Mutating a minibinder against a DUF4919 protein

Our starting design is a 68-residue minibinder with three helices, modelled against a DUF4919 domain-containing protein from Flavobacteriales, possibly just one domain of it. Nothing here is measured: every structure and every effect is a prediction.

Target sequence: MSENDKKLIPYFQSKDLKKSDYAEIIKISNASLKEFPLNLRVMNFLGYIYHLDGNEAMANKVSHNFYGLFSAIFSSGDGRDCKTGFHVISVSHEYVVMNMLELEIASQGLSGDCDYLSLPKDKYKLPGVYFNITKLKEKGFDF

Starting binder: MFLFLFSDISKLSKKQKKSLRSFLRSPLKSQKGVSKRDLRRIVRIIREYLGDKDSFLAEEILKFLKEN

The binder's opening loop lies along target Ile9, Arg41 and Asn99. Its first helix crosses target Tyr48, His51 and Tyr67, its second runs past target Phe74 toward Leu103, and its third begins beside target Glu102. Each round mutates the best binder so far, the parent sequence.

How would you rate D38Q with L57Q: helpful, harmful or neutral? Very harmful, by prediction. In helix 2, binder Asp38 hydrogen-bonds to target Ser71; in helix 3, binder Leu57 rests against target Phe70 and Met100. A polar glutamine plausibly suits that greasy patch poorly, but the variant cannot be placed reliably, and either mutation could be responsible.

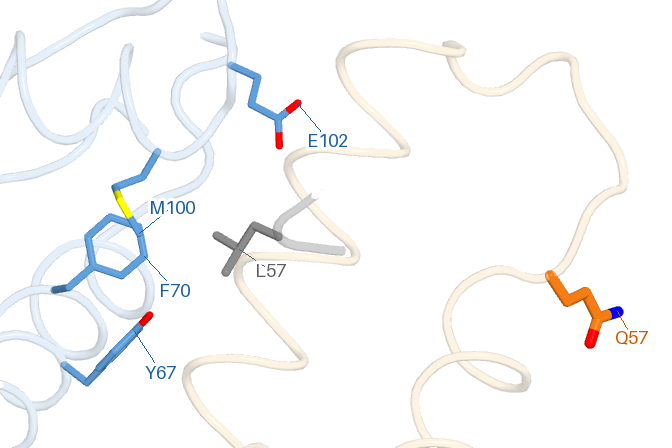
L57Q overlaid on the parent's pose near target Phe70 and Met100, with the old side chain gray, the new one orange and target residues blue. Each close-up shows one of several predicted models, with close polar atoms joined by dashes; the text counts only contacts that most of the models share.

Can you tell me if S26V with S55R compromises binding? Yes, predicted binding is badly compromised. Binder Ser26, in helix 1, hydrogen-bonds to target Asn60, and the loop's Ser55 to target Glu102. Valine has no hydroxyl, and arginine, though opposite in charge to glutamate, may be too long here. No trustworthy pose emerges to test either idea.

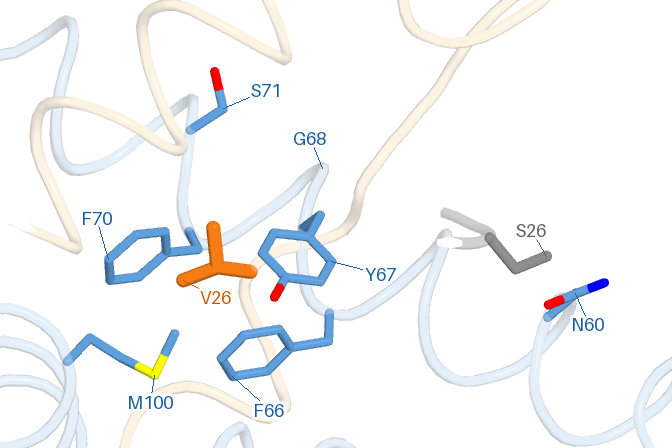
S26V overlaid on the parent's pose, with target Asn60, Tyr67 and Phe70.

Does M1S with R41A make the binder stick better? No, it is expected to bind far worse. Binder Met1, at the chain's tip, touches target Tyr95, while binder Arg41 reaches from helix 2 to the backbone of target Phe74 and Gly77. Alanine cannot donate those side-chain hydrogen bonds, a possible reason why the modelled placement becomes uncertain.

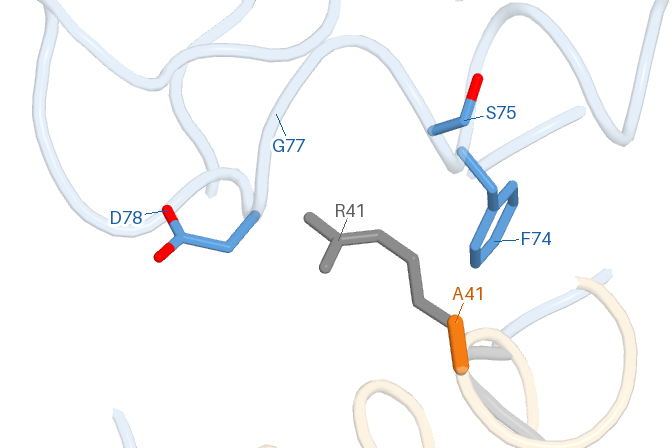
R41A beside target Phe74, Ser75, Gly77 and Asp78.

What is your rating of L3F with Y49F? Neutral, in the model. Binder position 3 loses its backbone hydrogen bond to target Arg41. In helix 2, binder Phe49 gives up tyrosine's bonds to the backbone of target Gly79 and Gly128, and its contact with Leu119, but still nestles against Leu103, Leu126 and Val129. The hydroxyl appears dispensable while the ring stays. The parent sequence stands.

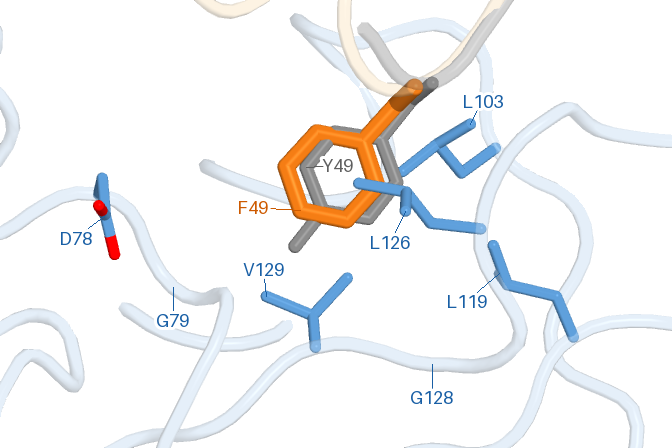
Y49F among target Gly79, Leu103, Leu126 and Val129.

Is binding compromised by M1D with Y49N? Yes, the prediction is far worse, with no dependable pose. Asparagine is small and polar, so it probably cannot fill the hydrophobic site that binder Tyr49 occupies among target Leu103, Leu126 and Val129. However, aspartate also replaces the binder methionine that touches target Tyr95, so the blame cannot be assigned.

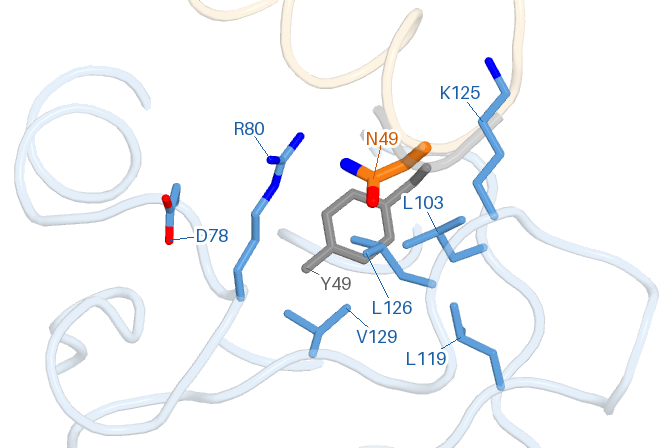
Y49N with target Leu103, Leu119, Leu126 and Val129.

Would S7E with R41M give a tighter binder? No, computed binding falls steeply, and the pose is unresolved. Binder Ser7, in the opening loop, only grazes target Asn99. Methionine keeps much of binder Arg41's length but cannot donate hydrogen bonds to the target backbone at Phe74 and Gly77. As with alanine, the missing charged tip is a suspect, though neither replacement comes alone.

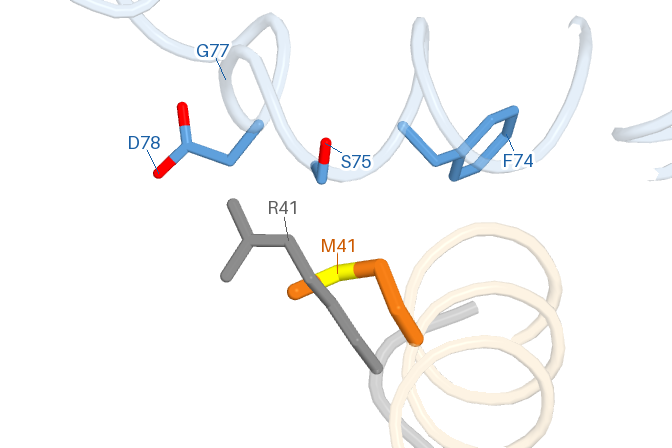
R41M overlaid on the parent's pose near target Phe74 and Gly77.

Do S7N and I42M together help, hurt or do neither? Neither, as predicted. Binder Asn7 finds no lasting partner. In helix 2, binder Met42 keeps isoleucine's contact with target Phe74 and adds Ser71, while nearby binder Ile45 trades target Phe86 for Asp78. Position 42 seems to accept either hydrophobic shape, and we keep the parent sequence.

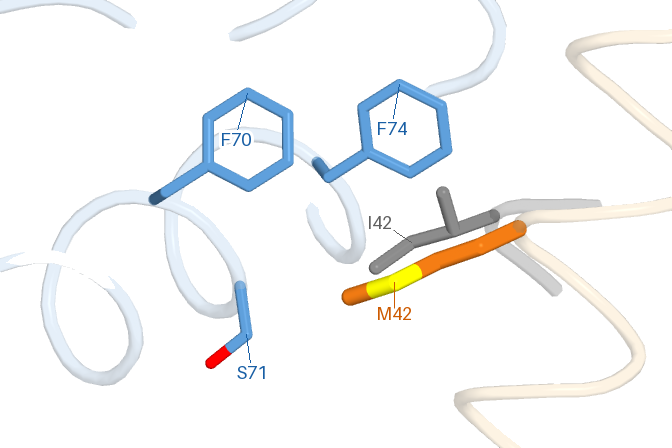
I42M next to target Phe70, Ser71 and Phe74.

Tell me, does F2P with L50I weaken binding? Yes, predicted binding is weaker. Binder Phe2 lies against target Met1 and Ile9 and makes a backbone hydrogen bond to target Arg41; binder Leu50, in helix 2, meets target Leu103 and Tyr124. Proline removes a ring and a backbone NH, and isoleucine branches closer to the helix. Either might matter, but the pose is too uncertain to say.

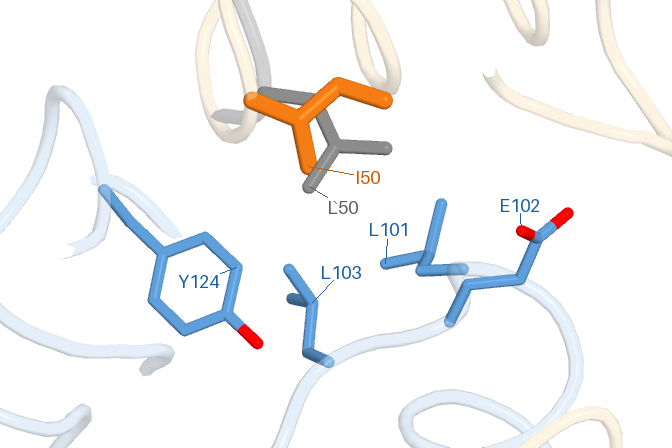
L50I near target Leu101, Glu102, Leu103 and Tyr124.

In your view, does L3I with V34I strengthen binding? Yes, it improves predicted binding. Binder Ile3 loses the backbone bond to target Arg41 and merely brushes Phe12. In the loop before helix 2, binder Ile34 touches target Tyr67 and Ser71, just as valine does. Its extra carbon may fit more snugly, but the contacts do not explain the gain. Both mutations enter the parent sequence.

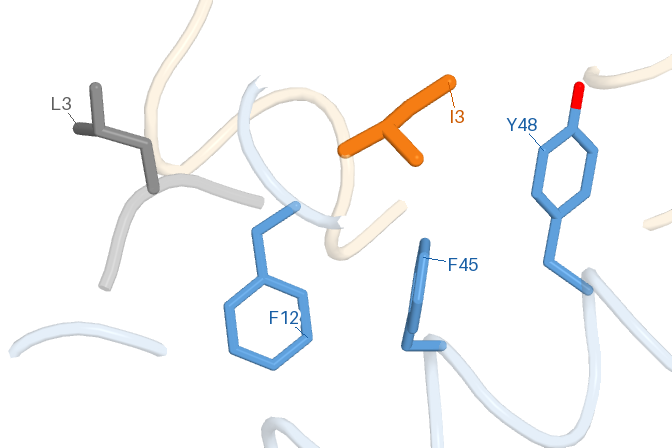
L3I with the old binder overlaid on the new pose, near target Phe12, Phe45 and Tyr48.

Where would you put F2N with F6Q: help, harm or no change? Severe harm, in the prediction, and no reliable placement. In the current parent sequence, neither of these loop phenylalanines holds the target consistently, so contacts offer no explanation. Perhaps the binder's opening loop needs hydrophobic bulk that these polar amides lack.

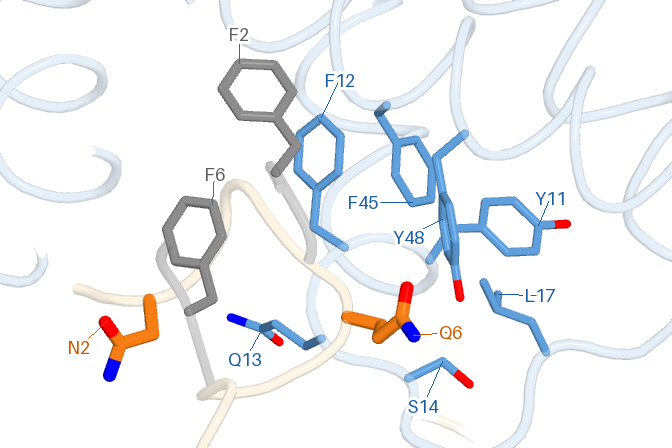
F2N and F6Q overlaid on the parent's pose near target Phe12, Phe45 and Tyr48.

Can you say whether F6N with I45R compromises binding? It does, heavily, according to the model, which settles on no clear pose. Binder Ile45, in helix 2, sits against target Phe74 and Phe86, and arginine would bring a long, charged chain into that hydrophobic contact. But binder Phe6 again becomes polar, so that change remains a suspect too.

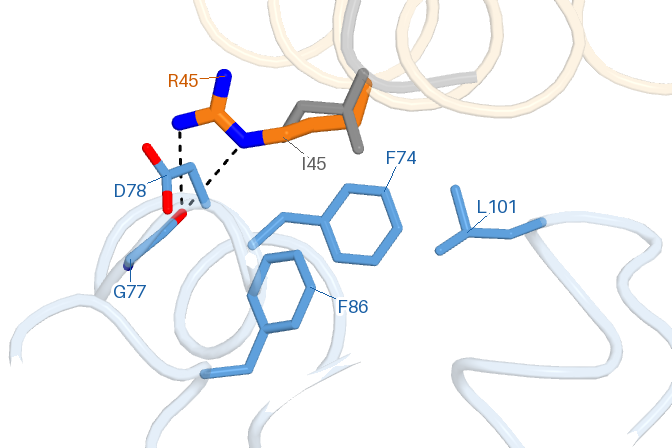
I45R among target Phe74, Asp78, Phe86 and Leu101.

Will F4M with L5M make the binder hold on better? No, it makes modelled binding worse. Binder Phe4 leans on target Asn99 and hydrogen-bonds to it through the backbone; Met4 loses this and only skims target Phe12. Binder position 5 loses its faint touch on target Asn99 as well. Flexible methionines may anchor the loop less well.

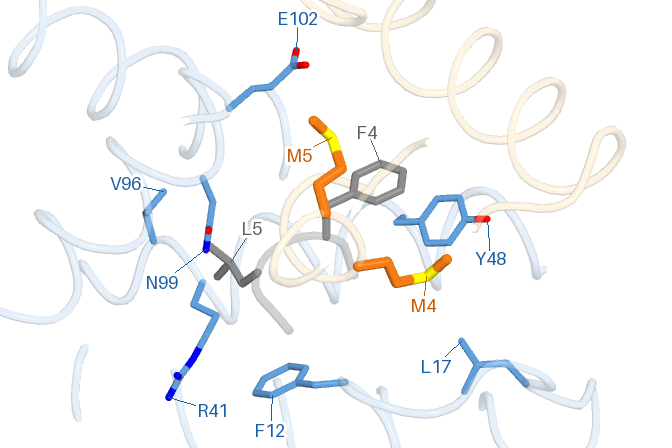
F4M and L5M with target Phe12, Arg41, Val96 and Asn99.

How do you rate D38F with L50R? It is predicted to help. Binder Phe38 exchanges aspartate's hydrogen bond to target Ser71 for packing against Phe70, Ser71 and Phe74, an aromatic patch well suited to a ring. Binder Arg50 leaves target Leu103, keeps Tyr124, and lies along Glu102, bonding to its backbone. Either mutation could supply the gain, and both join the parent sequence.

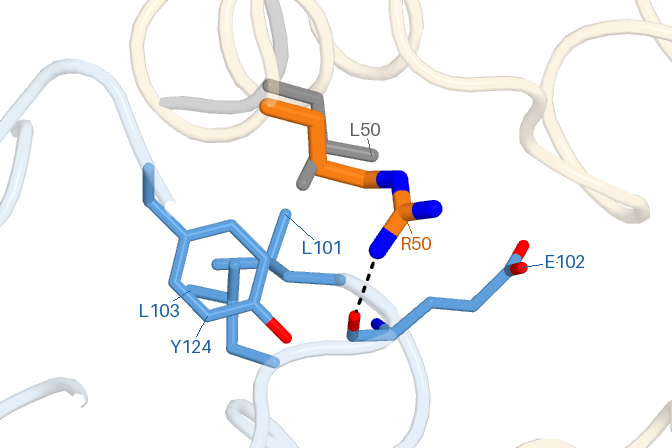
L50R beside target Glu102, Leu103 and Tyr124.

Do you expect I9T with P27V to compromise binding? It doesn't; it strengthens binding in the model. Binder Thr9, like isoleucine, hardly reaches target Glu102, and binder Val27 keeps proline's partners, target Ser63 and Tyr67. Binder Ser30 now meets target Asn60 as Ser26 lets go of it. The contacts explain little, though removing a proline may steady helix 1. Both mutations are carried forward.

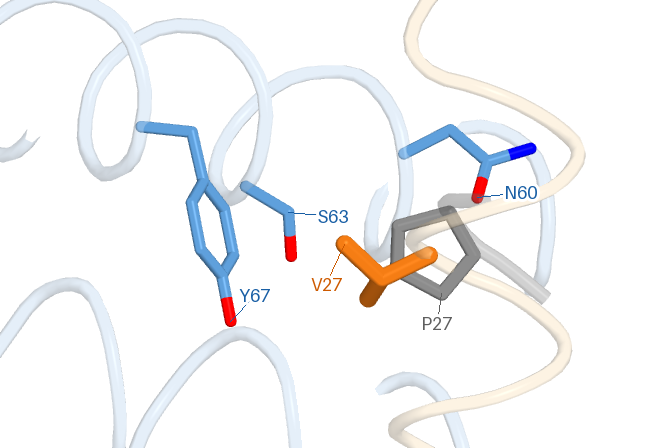
P27V facing target Asn60, Ser63 and Tyr67.

Does the binder grip better with Q31M and F56I? No, predicted binding stays roughly where it is. Binder Gln31, just past helix 1, hydrogen-bonds to target His64 and the backbone of Asn60; methionine drops these and lies against target Tyr67, possibly a fair exchange. In helix 3, binder Ile56 retains the bond to target Glu102, which uses the binder's backbone. Neither mutation is kept.

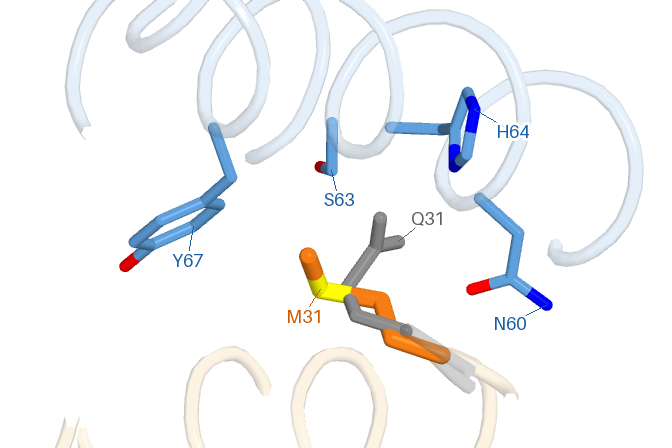
Q31M near target Asn60, His64 and Tyr67.

Is Q31T with G51E helpful, harmful or neutral? Harmful, by prediction. Binder Thr31 loses target Asn60 and His64 and, unlike methionine, scarcely reaches Tyr67. Binder Glu51, in the loop after helix 2, grazes target Lys125 as glycine does, but binder Lys53 loses its hold on target Lys123. Threonine may be too short, or the loop may need glycine's flexibility.

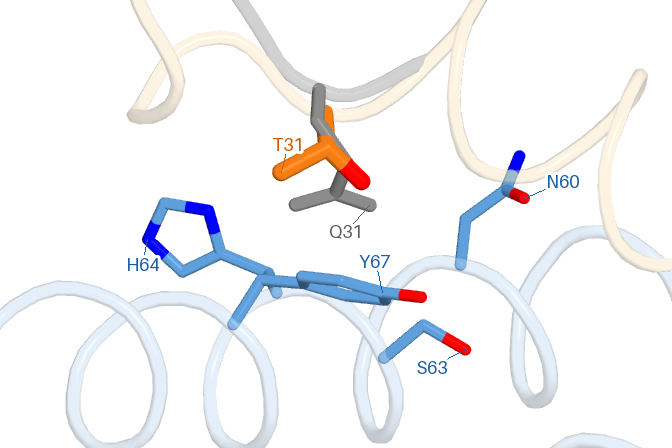
Q31T with target Asn60, His64 and Tyr67.

Would you say L24N with Q31N compromises binding? No, computed binding is about intact. In helix 1, binder position 24 gives up only a marginal contact with target Tyr67. Binder Asn31 loses glutamine's hydrogen bonds but stays against target His64, suggesting that some solid contact here matters more than those bonds. The parent sequence is unchanged.

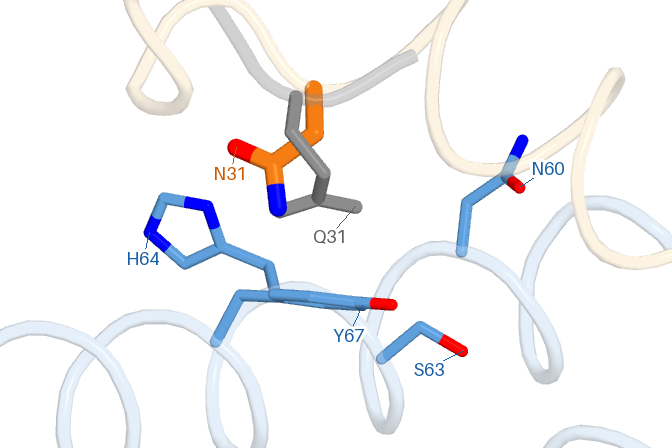
Q31N alongside target Asn60, Ser63 and His64.

What is your view of I3L with F4L: does the binder stick better? No, expected binding holds about level. Binder Leu3 makes firmer contact with target Gln13. Binder Leu4 preserves phenylalanine's contacts with target Arg41 and Asn99, including the backbone bond, and adds Val96. A ring therefore seems unnecessary here if Asn99 stays engaged. Neither mutation is adopted.

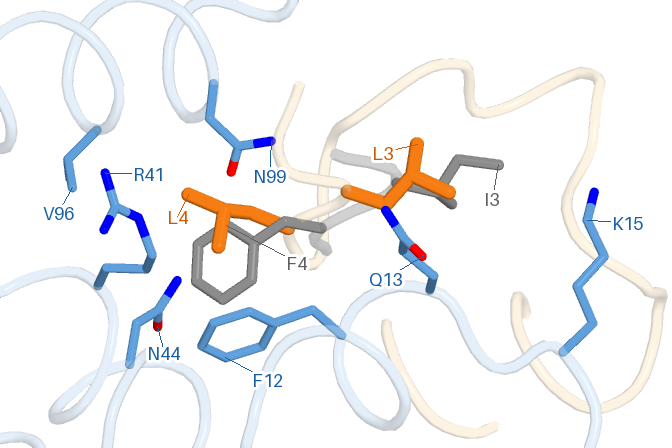
I3L and F4L near target Gln13, Arg41, Val96 and Asn99.

What rating would you give S7D with Y49R? It hurts predicted binding. Binder Asp7 stays at the fringe of target Asn99. Binder Arg49 preserves tyrosine's hydrogen bonds to the backbone of target Asp78 and Gly79, but loses Leu119 and Val129. Taken with the phenylalanine and asparagine variants, this suggests the site prefers a ring to polar bonds, although aspartate may contribute to the loss.

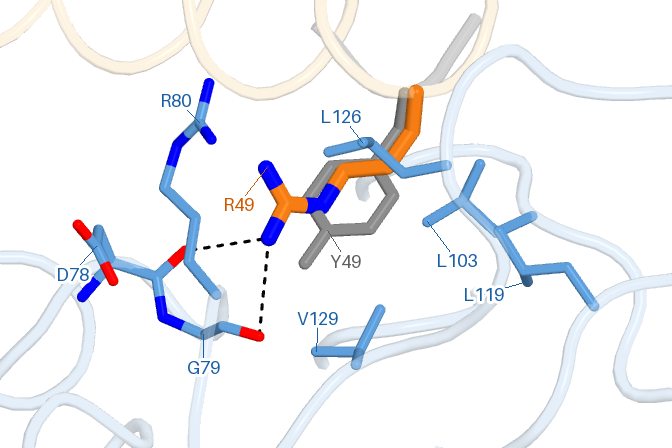
Y49R among target Asp78, Gly79, Leu119 and Val129.

The best design overall carries L3I, I9T, P27V, V34I, D38F and L50R. It is predicted to bind far better than the starting design, with a confidently modelled interface.

Final binder: MFIFLFSDTSKLSKKQKKSLRSFLRSVLKSQKGISKRFLRRIVRIIREYRGDKDSFLAEEILKFLKEN

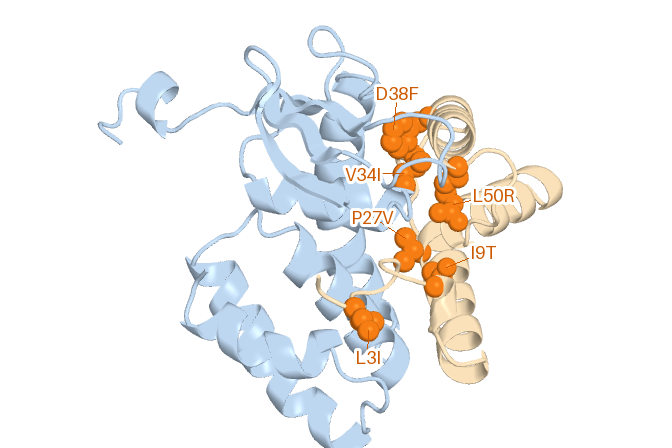
The final complex, with the target pale blue, the binder pale orange and side chains that differ from the start as orange spheres.

So what does this target want? Mutations come in pairs throughout, so each preference is an inference. The predictions favor a largely hydrophobic face on binder helix 2: Phe38, isoleucine or methionine at 42, and Ile45 against target Phe74, with an aromatic ring at 49 among target Leu103, Leu126 and Val129. Around that face, they favor binder Arg41 and Arg50 reaching the target backbone at Gly77 and Glu102, and retain the salt bridge from binder Glu48 to target Arg80.

Elsewhere, they favor binder Val27 and Ile34 against target Tyr67, binder Leu57 against target Met100, and phenylalanine or leucine at binder position 4 beside target Asn99. Binder Phe23 stays against target Tyr48 and His51, though it is never varied, and binder position 31 accepts glutamine, methionine or asparagine.

The predictions argue against polar or charged replacements for binder Phe6, Ile45, Tyr49 and Leu57, against replacing Phe2 with proline or asparagine, and against stripping the charged tip from binder Arg41.